Mutating a nanobody against a DNA-deoxyinosine glycosylase

The nanobody covers a mixed surface of helix and loop on DNA-deoxyinosine glycosylase from Millionella massiliensis. One loop presents a histidine between two aspartates, a nearby helix offers glutamates and a cysteine, and arginines flank the site near the end of the chain.

Target sequence: MKILHSFDPVVTPASRILILGTMPGVASLRKQEYYGFPHNAFWRIIAALTDHDTVPDVYEERLEMIRCGGMALWDVCHSCRRVGSLDSNILDEVPNDIVGLLDSHPSIRTVVFNGTPAHRLFKRHIGLKTLEGREVLVMPSTSPANASWSYERKLAAWSVLKTRL

Starting nanobody: QVQLVESGGGLVQAGGSLRLSCAASGRTFRYYRMGWFRQAPGKERESVAAINPSGSRTHYADSVKGRFTISRDNSKNTVYLQMNSLKPEDTAVYYCAAGGGLGLRLSPRVYYWGQGTQVTVSS

Predicted starting complex, target first:
């Protein structure tokens, strides 16, 4: 049984929006990059929200879109155990100290869940009452596994964030 | 961290022109949306113009469209405001601003401000 760890948060004192997924997927863990799977719409959406013309090829430049865009990235899970390579076999979830991050970054007034599984996991392990006083948005997952949503539909839903940046 | 320093303000007669410059510190300038804001005495600070990270898209307040031009030079970490056909109502302190999602039409979410430069337009 393999212990998986999520990444450190990407955050600045100017961050206004915290974006939360559940846990990095296999491709992301292999690359050590948030949303590292090429068909994940996340980075295309972030570039559009921040008025960038293209998604940079260099990962650190993609992170600068987040930082300079007033956003922050993390995942709900700090660690878990996985039997083999299947996400359905994830056990023993330990959440990240998201409340601690929010307390140390008071400029974050909006929390965005990338997909309903992240929202449910947060509700289960941390509790939505900890977010009282902040705006909470649940966005359609940017993962290609969310096949019922075209890129255009995902972008339209995520574009409500333009007023929160 | 970004530090912004404006220059180019001054006294000018109505109908005249001024060019404001804003020098930015740091290596992240090219990733920020940049803008100019102004504040006249007794009024709230208002957005004047904004420009996206690459410089390919610009936006202007209705009161300055056709008279003001925002531009940027990412190689020099500088943003400019060319102000033509100046009117007494353009008199204000002008502020350079940086933000990732500067809601230029929607929200004045600014992360870094300059100290401002006075523009005075005499009739």
């Amino acid at each position: 049984m393999k212990i998986l760890h999520s990444f450190d948060p990407v955050v600045t004192p100017a961050s206004r929006i915290l974006i939360l997924g559940t846990m990095p997927g296999v491709a992301s863990l292999r690359k050590q990059e948030y949303y590292g799977f090429p068909h994940n719409a996340f980075w295309r959406i972030i570039a559009a929200l921040t008025d960038h013309d293209t998604v940079p090829d260099v990962y650190e430049e993609r992170l600068e879109m987040i930082r300079c865009g007033g956003m922050a990235l993390w995942d709900v899970c700090h660690s878990c155990r996985r039997v083999g390579s299947l996400d359905s076999n994830i056990l023993d979830e330990v959440p990240n100290d998201i409340v601690g991050l929010l307390d140390s970054h008071p400029s974050i007034r909006t929390v965005v869940f990338n997909g309903t599984p992240a929202h449910r996991l947060f509700k289960r392990h941390i509790g939505l009452k900890t977010l009282e006083g902040r705006e909470v948005l649940v966005m359609p997952s940017t993962s290609p596994a969310n096949a019922s949503w075209s890129y255009e539909r995902k972008l339209a839903a995520w574009s409500v964030l333009k007023t929160r940046l | 961290q970004v530090q912004l320093v404006e220059s180019g303000g001054g006294l000018v007669q109505a109908g005249g022109s001024l060019r404001l410059s804003c020098a930015a510190s740091g290596r992240t300038f090219r990733y920020y949306r940049m803008g100019w804001f102004r504040q006249a005495p007794g009024k709230e600070r208002e957005s004047v113009a904004a420009i996206n990270p690459s410089g390919s898209r610009t936006h202007y307040a209705d009161s300055v469209k056709g008279r003001f031009t925002i531009s940027r030079d990412n190689s020099k970490n500088t943003v400019y405001l060319q102000m033509n056909s100046l009117k007494p109502e353009d008199t204000a302190v002008y502020y350079c601003a940086a933000g990732g999602g500067l809601g230029l039409r929607l929200s004045p979410r600014v992360y870094y401000w300059g100290q401002g430069t006075q523009v005075t337009v005499s009739s």

Every statement about binding rests on a prediction, with structures and outcomes alike computed rather than measured. Each round mutates the parent sequence, meaning the best nanobody so far.

Round 1 makes Arg109Met and Val110Ile in CDR3, the third binding loop. Arg109 hydrogen-bonds to the target backbone from Thr163 to Leu165 and lies against the like-charged target Arg16, which Val110 grazes. The predicted result is essentially no change, so the parent stays. Met109 rests on Thr163 and Leu165, and the binder's Asn52 stops packing against target Asp51. Relief of charge repulsion may offset the lost hydrogen bonds.

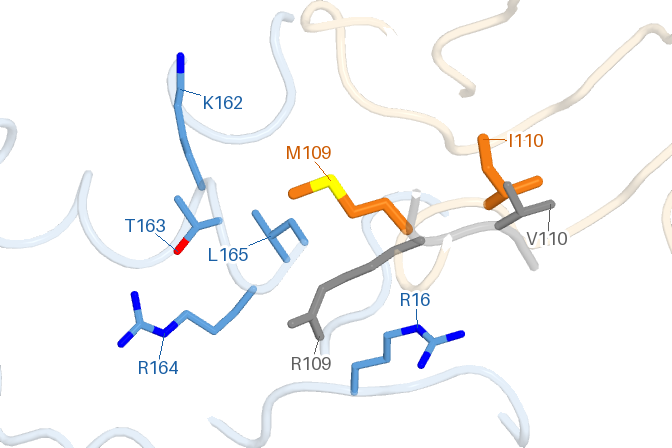
Arg109Met and Val110Ile, with old side chains gray, new ones orange, and target residues including Arg16, Thr163 and Leu165 blue. Each close-up shows one of several predicted models, with close polar atoms joined by dashes; the description keeps to bonds found in a majority of the models.

Round 2 tries Pro53Phe in CDR2, where the proline sits against target Asp51 and His52. The mutation is predicted to destabilize the complex severely. No reliable binding arrangement emerges, perhaps because the loop needs proline's compact, backbone-restraining ring.

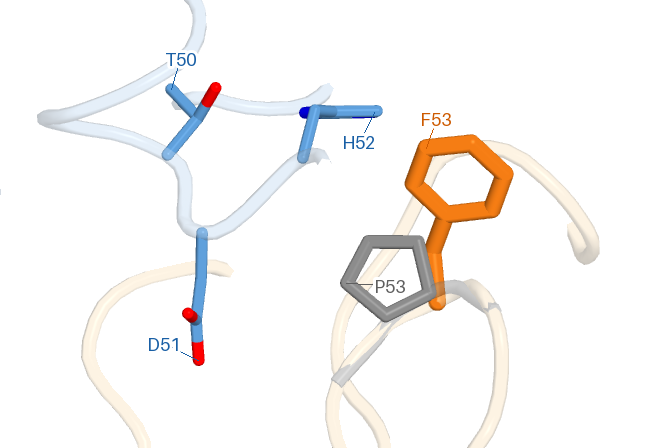
Pro53Phe, overlaid on the earlier pose, beside target Thr50, Asp51 and His52.

Round 3 makes Tyr31Phe in CDR1, where the tyrosine lies on Glu61, Glu64 and Cys68 of the target helix. The variant outperforms in silico and becomes the parent sequence. Phe31 touches the same residues, suggesting that the ring does the packing and the hydroxyl is costly to bury.

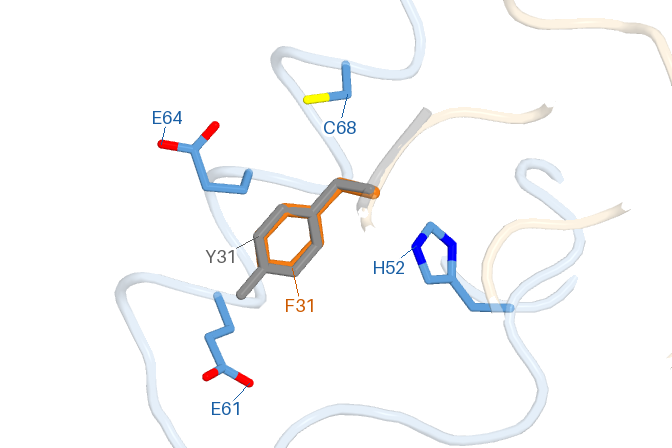
Tyr31Phe with target His52, Glu61, Glu64 and Cys68.

In round 4, Pro53Leu replaces the proline resting on target Asp51 and His52. A large predicted loss follows. The nanobody cannot be placed with confidence, so a nonpolar side chain alone seems insufficient here.

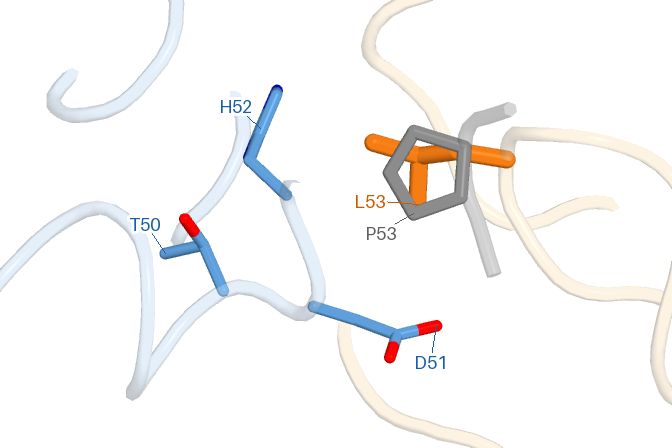
Pro53Leu beside target Thr50, Asp51 and His52.

Round 5 combines Phe31Tyr, Arg33Thr and Pro53Ser. Phe31 lies on the target helix, Arg33 brushes target Asp51, and Pro53 meets Asp51 and His52. The combination underperforms badly in silico. There is no trustworthy pose to inspect, and although losing proline is a plausible cause, its share is not isolated.

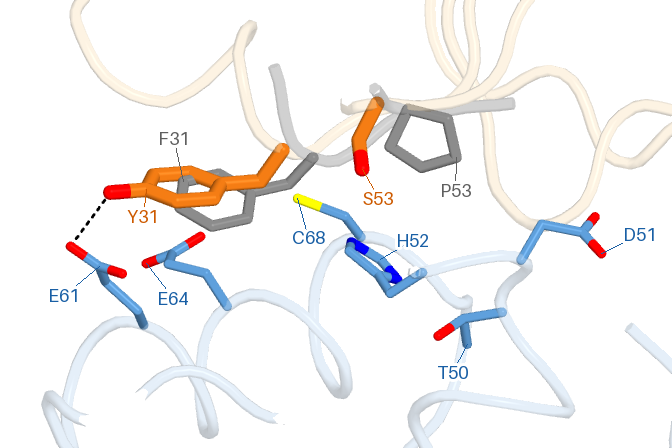
Phe31Tyr and Pro53Ser with target Asp51, His52, Glu61, Glu64 and Cys68.

Round 6, Phe31Asn, removes the ring that covers target Glu61, Glu64 and Cys68. This is expected to hurt greatly. Asn31 hydrogen-bonds to target His52 and still meets Glu64 and Cys68, but leaves Glu61, which also loses its salt bridge to the binder's Arg30. A small amide apparently cannot replace the broad aromatic surface.

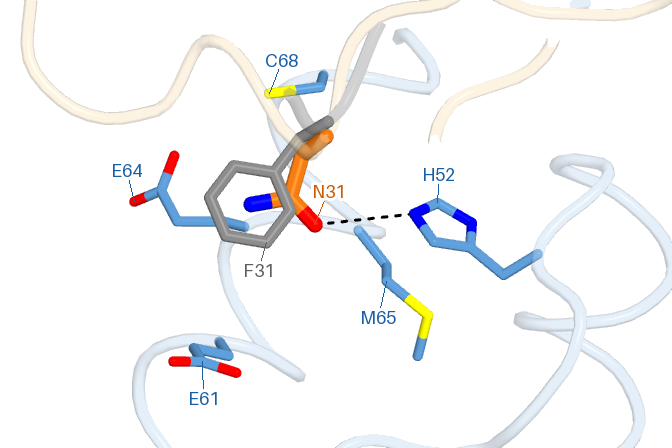
Phe31Asn among target His52, Glu61, Glu64 and Cys68.

Round 7 pairs Ser54His with Arg109Leu. Ser54 hydrogen-bonds to target Asp53, while Arg109 sits by target Arg16 and bonds to the backbone of Thr163 and Arg164. The pair brings a predicted gain and is carried forward. His54 now leans on Asp53, Leu109 meets target Leu165, and the backbone of binder Pro108 gains a hydrogen bond to Arg16. Removing a positive charge may let Arg16 approach, although the comparable swap in round 1 is neutral overall and neither mutation is tested alone.

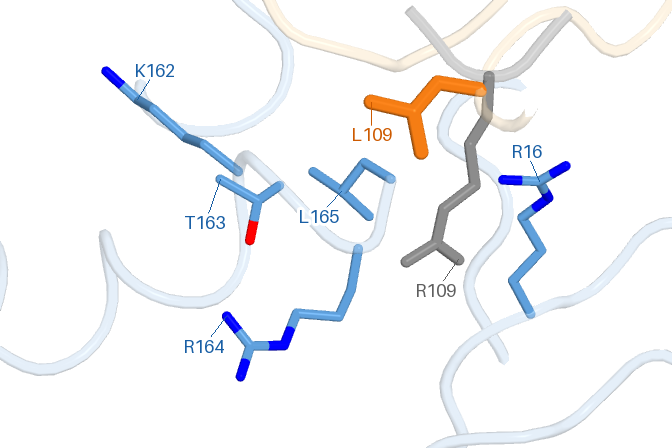
Arg109Leu near target Arg16, Thr163, Arg164 and Leu165.

Round 8 introduces Pro53Gln at the contact with target Asp51 and His52. The predicted loss is large. No dependable pose is found, and with aromatic, aliphatic and polar replacements faring alike, proline's shape is the likely requirement.

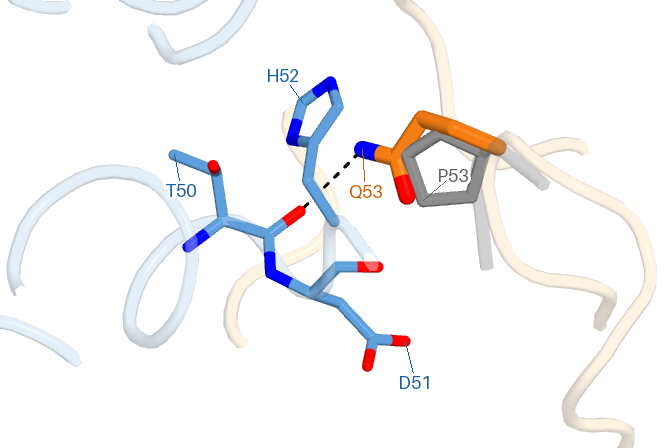
Pro53Gln beside target Thr50, Asp51 and His52.

Round 9 makes Arg30Tyr, replacing a CDR1 residue that forms a salt bridge with target Glu61. In silico, it underperforms by a wide margin. Tyr30 only skims target His52, which suggests that this position needs a positive charge facing the acidic helix.

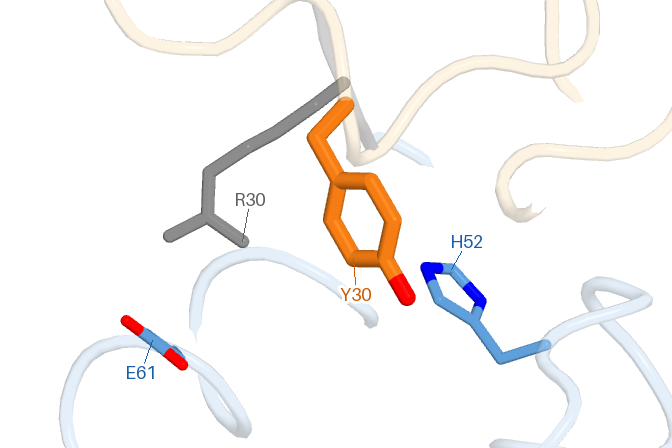
Arg30Tyr with target His52 and Glu61.

Round 10 brings together Arg33Met, Asn52Lys and Arg57Phe. In the parent, Arg33 forms a salt bridge with target Asp51, Asn52 hydrogen-bonds to the Asp51 backbone and to target Asp53, and Arg57 pairs with both aspartates. The set is predicted to destabilize the complex greatly. The nanobody adopts a different pose, with Lys52 grazing target Asp8 and neither Met33 nor Phe57 holding a contact. Dismantling the polar network probably releases the acidic loop.

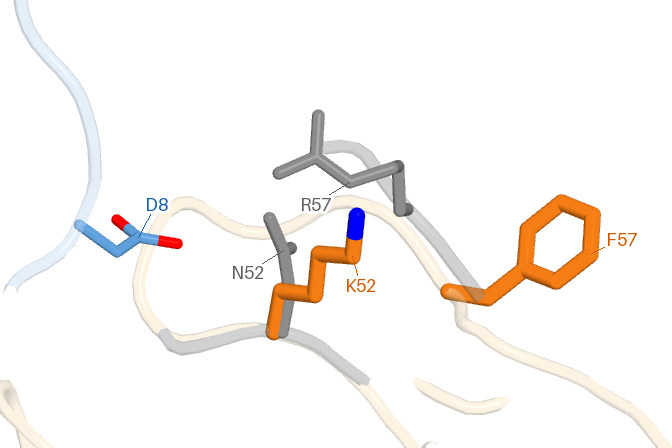
Asn52Lys and Arg57Phe near target Asp8, with the old binder overlaid on the new pose.

Round 11 tests Arg33His with Pro108Glu. Arg33 pairs with target Asp51, and the Pro108 backbone bonds to target Arg16. Together they are expected to hurt substantially. The model settles on no convincing pose, so contacts cannot show which mutation is responsible.

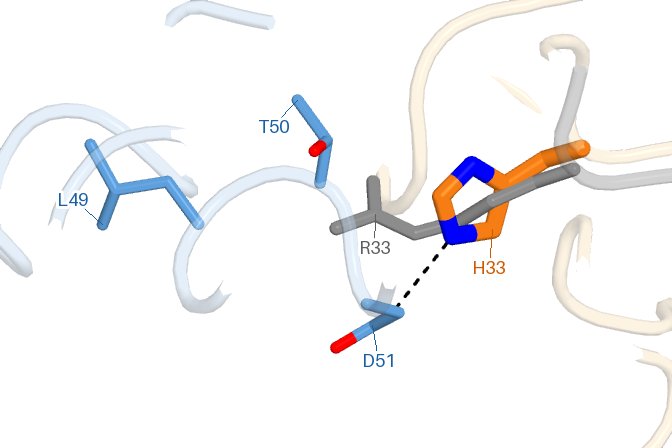
Arg33His beside target Leu49, Thr50 and Asp51.

Round 12 makes Arg33Glu alone, reversing the charge that faces target Asp51. The outcome is a large predicted loss. The pose shifts and Glu33 finds no lasting partner, plausibly because the two carboxylates repel.

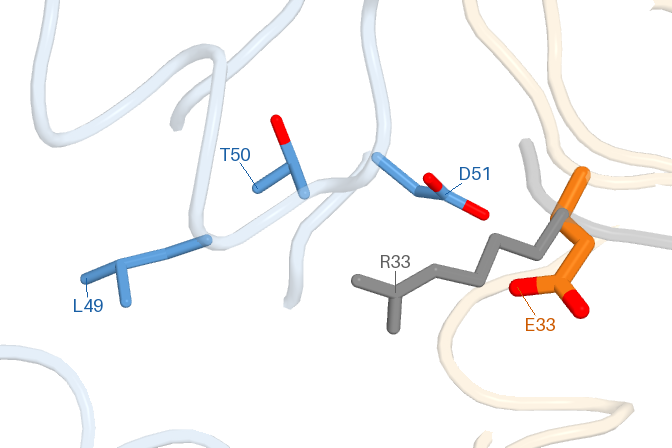
Arg33Glu beside target Leu49, Thr50 and Asp51.

Round 13 changes CDR3 through Arg105Gly and Tyr111His. Arg105 has no consistent target contact, whereas Tyr111 lies against target Arg16, Gly69, Gly70 and Leu165 and hydrogen-bonds to the Gly69 backbone. The pair is predicted to stabilize the complex and joins the parent sequence. Gly105 remains unengaged, His111 touches the tyrosine's old site only lightly, and binder Arg33 loses its packing on target Asp51. These thinner contacts do not explain the gain.

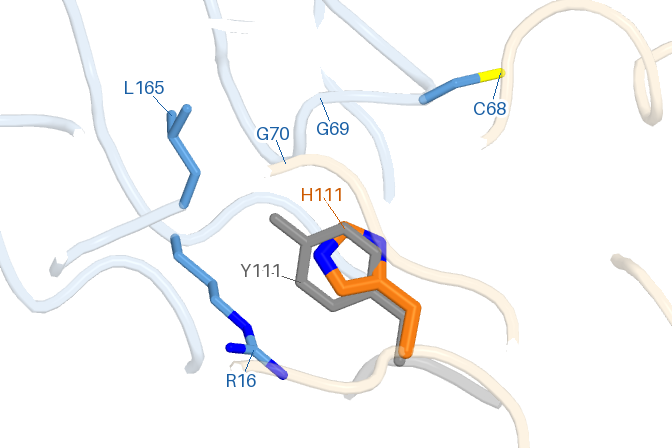
Tyr111His with target Arg16, Cys68, Gly69, Gly70 and Leu165.

Round 14 combines Asn52Asp and Gly100Tyr. Asn52 bonds to target Asp51 and Asp53, while Gly100 in CDR3 lies just within reach of target Leu49, Thr50, Cys68, Gly69 and Leu165. The variant underperforms severely in silico. It has no reliable pose, and either an added acid beside the aspartates or a bulky ring in a tight space could be the cause.

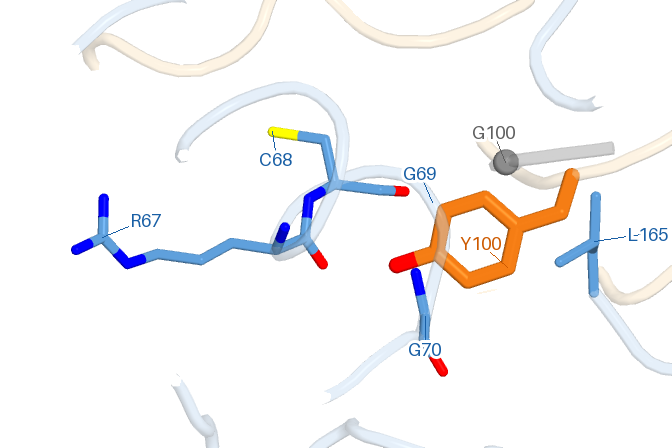
Gly100Tyr, overlaid on the earlier pose, near target Cys68, Gly69 and Leu165.

Round 15 applies Phe31Tyr, restoring the hydroxyl to the ring on target Glu61, Glu64 and Cys68. This gives a predicted loss. Tyr31 keeps the same neighbours, and binder Arg33 regains its packing on target Asp51. As in round 3, the hydroxyl appears to cost more than it returns.

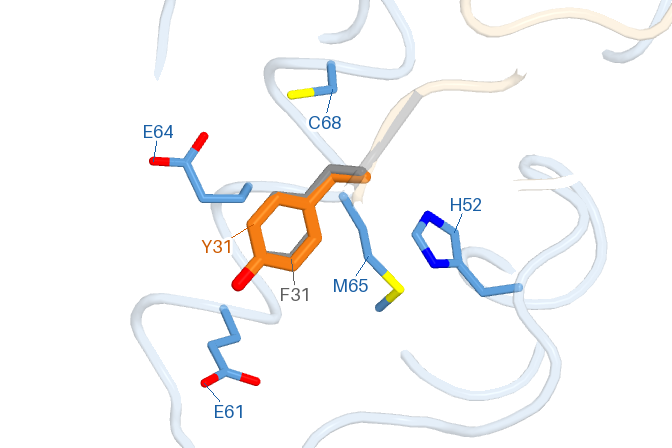
Phe31Tyr among target His52, Glu61, Glu64 and Cys68.

Round 16 makes Arg30Lys, Arg33Ser and Leu106Ser. The arginines form salt bridges with target Glu61 and Asp51 respectively, and Leu106 has no persistent contact. The set is expected to help, and all three mutations are kept. Lys30 preserves the bridge to Glu61, Ser33 grazes target Thr50 and Asp51, and Ser106 stays unengaged. Binder Arg57 now rests on Asp51 and bonds to the backbone of target His52, while the backbone of binder Leu102 bonds to Asp51. Binder Leu109 loses its packing on target Leu165. The smaller residue at position 33 may let its neighbours close around the acidic loop, though no mutation is isolated.

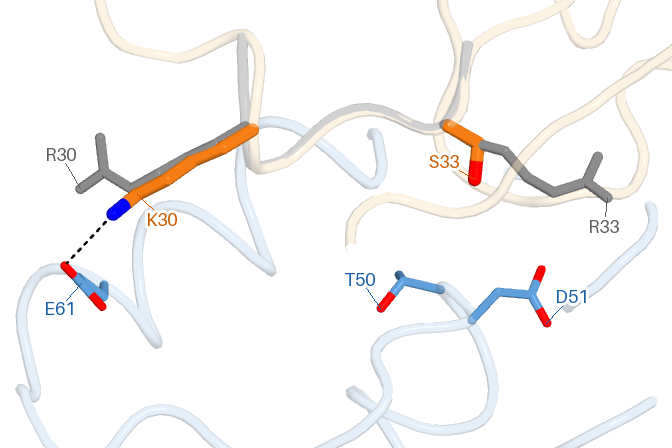
Arg33Ser and Arg30Lys with target Thr50, Asp51 and Glu61.

Round 17 pairs Tyr32Phe with Leu102Lys. Tyr32 lies on target Cys68, and Leu102 meets target Asp51 through packing and a backbone hydrogen bond. A large loss is predicted, leaving the parent unchanged. Both new residues keep their packing partners, but the backbone bond disappears, as do binder Arg57's newly gained contacts. Disturbance around Asp51 seems the likelier cause, although the missing Tyr32 hydroxyl may contribute.

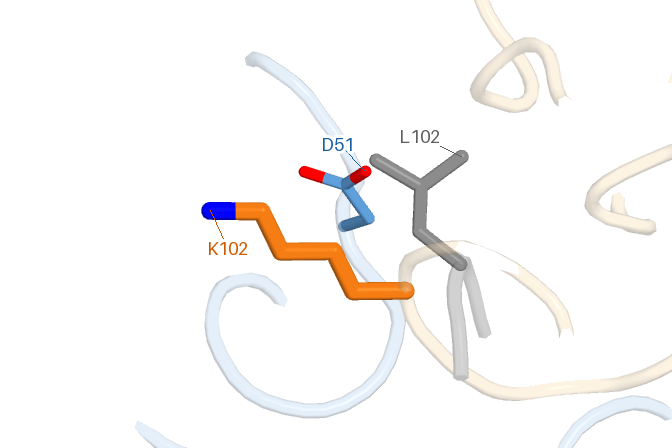
Leu102Lys beside target Asp51.

The best design is the one from round 16, which far outperforms the start in silico and has a confidently predicted interface. It carries Arg30Lys, Tyr31Phe, Arg33Ser, Ser54His, Arg105Gly, Leu106Ser, Arg109Leu and Tyr111His.

Final nanobody: QVQLVESGGGLVQAGGSLRLSCAASGRTFKFYSMGWFRQAPGKERESVAAINPHGSRTHYADSVKGRFTISRDNSKNTVYLQMNSLKPEDTAVYYCAAGGGLGLGSSPLVHYWGQGTQVTVSS

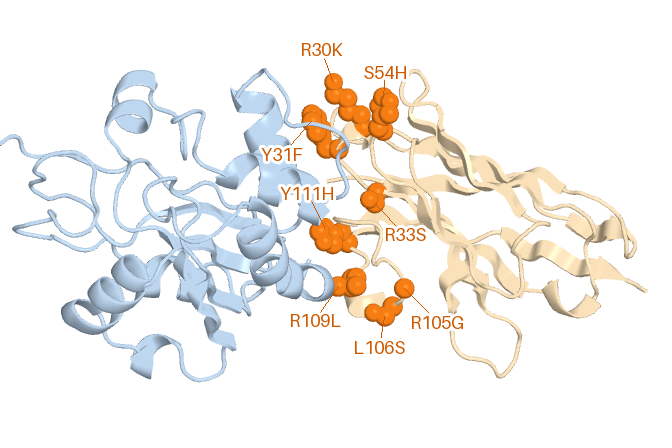
The final complex, with the target pale blue, the binder pale orange, and side chains that differ from the start as orange spheres.

The predictions favor a binder that grips both the target's acidic helix and its aspartate loop. On the helix, they favor lysine or arginine at binder position 30 for Glu61 and phenylalanine at 31, with the binder's Thr28 and Tyr32 against Cys68. On the loop, they favor proline at 53, surrounded by the binder's hydrogen-bonding Asn52 and Ser56, positive Arg57, and His54 and Leu102 for packing. Target Arg16 is met by the binder backbone at 108 and 110, with an uncharged residue accepted at 109. Position 33 can give up its salt bridge for a small serine, at least alongside its companion mutations. The changes to avoid are replacing Pro53, removing the charge at 30, adding polarity at 31 and placing an acid at 33. Combined mutations also argue, less directly, against charge at 52 or 102 and bulk at 100.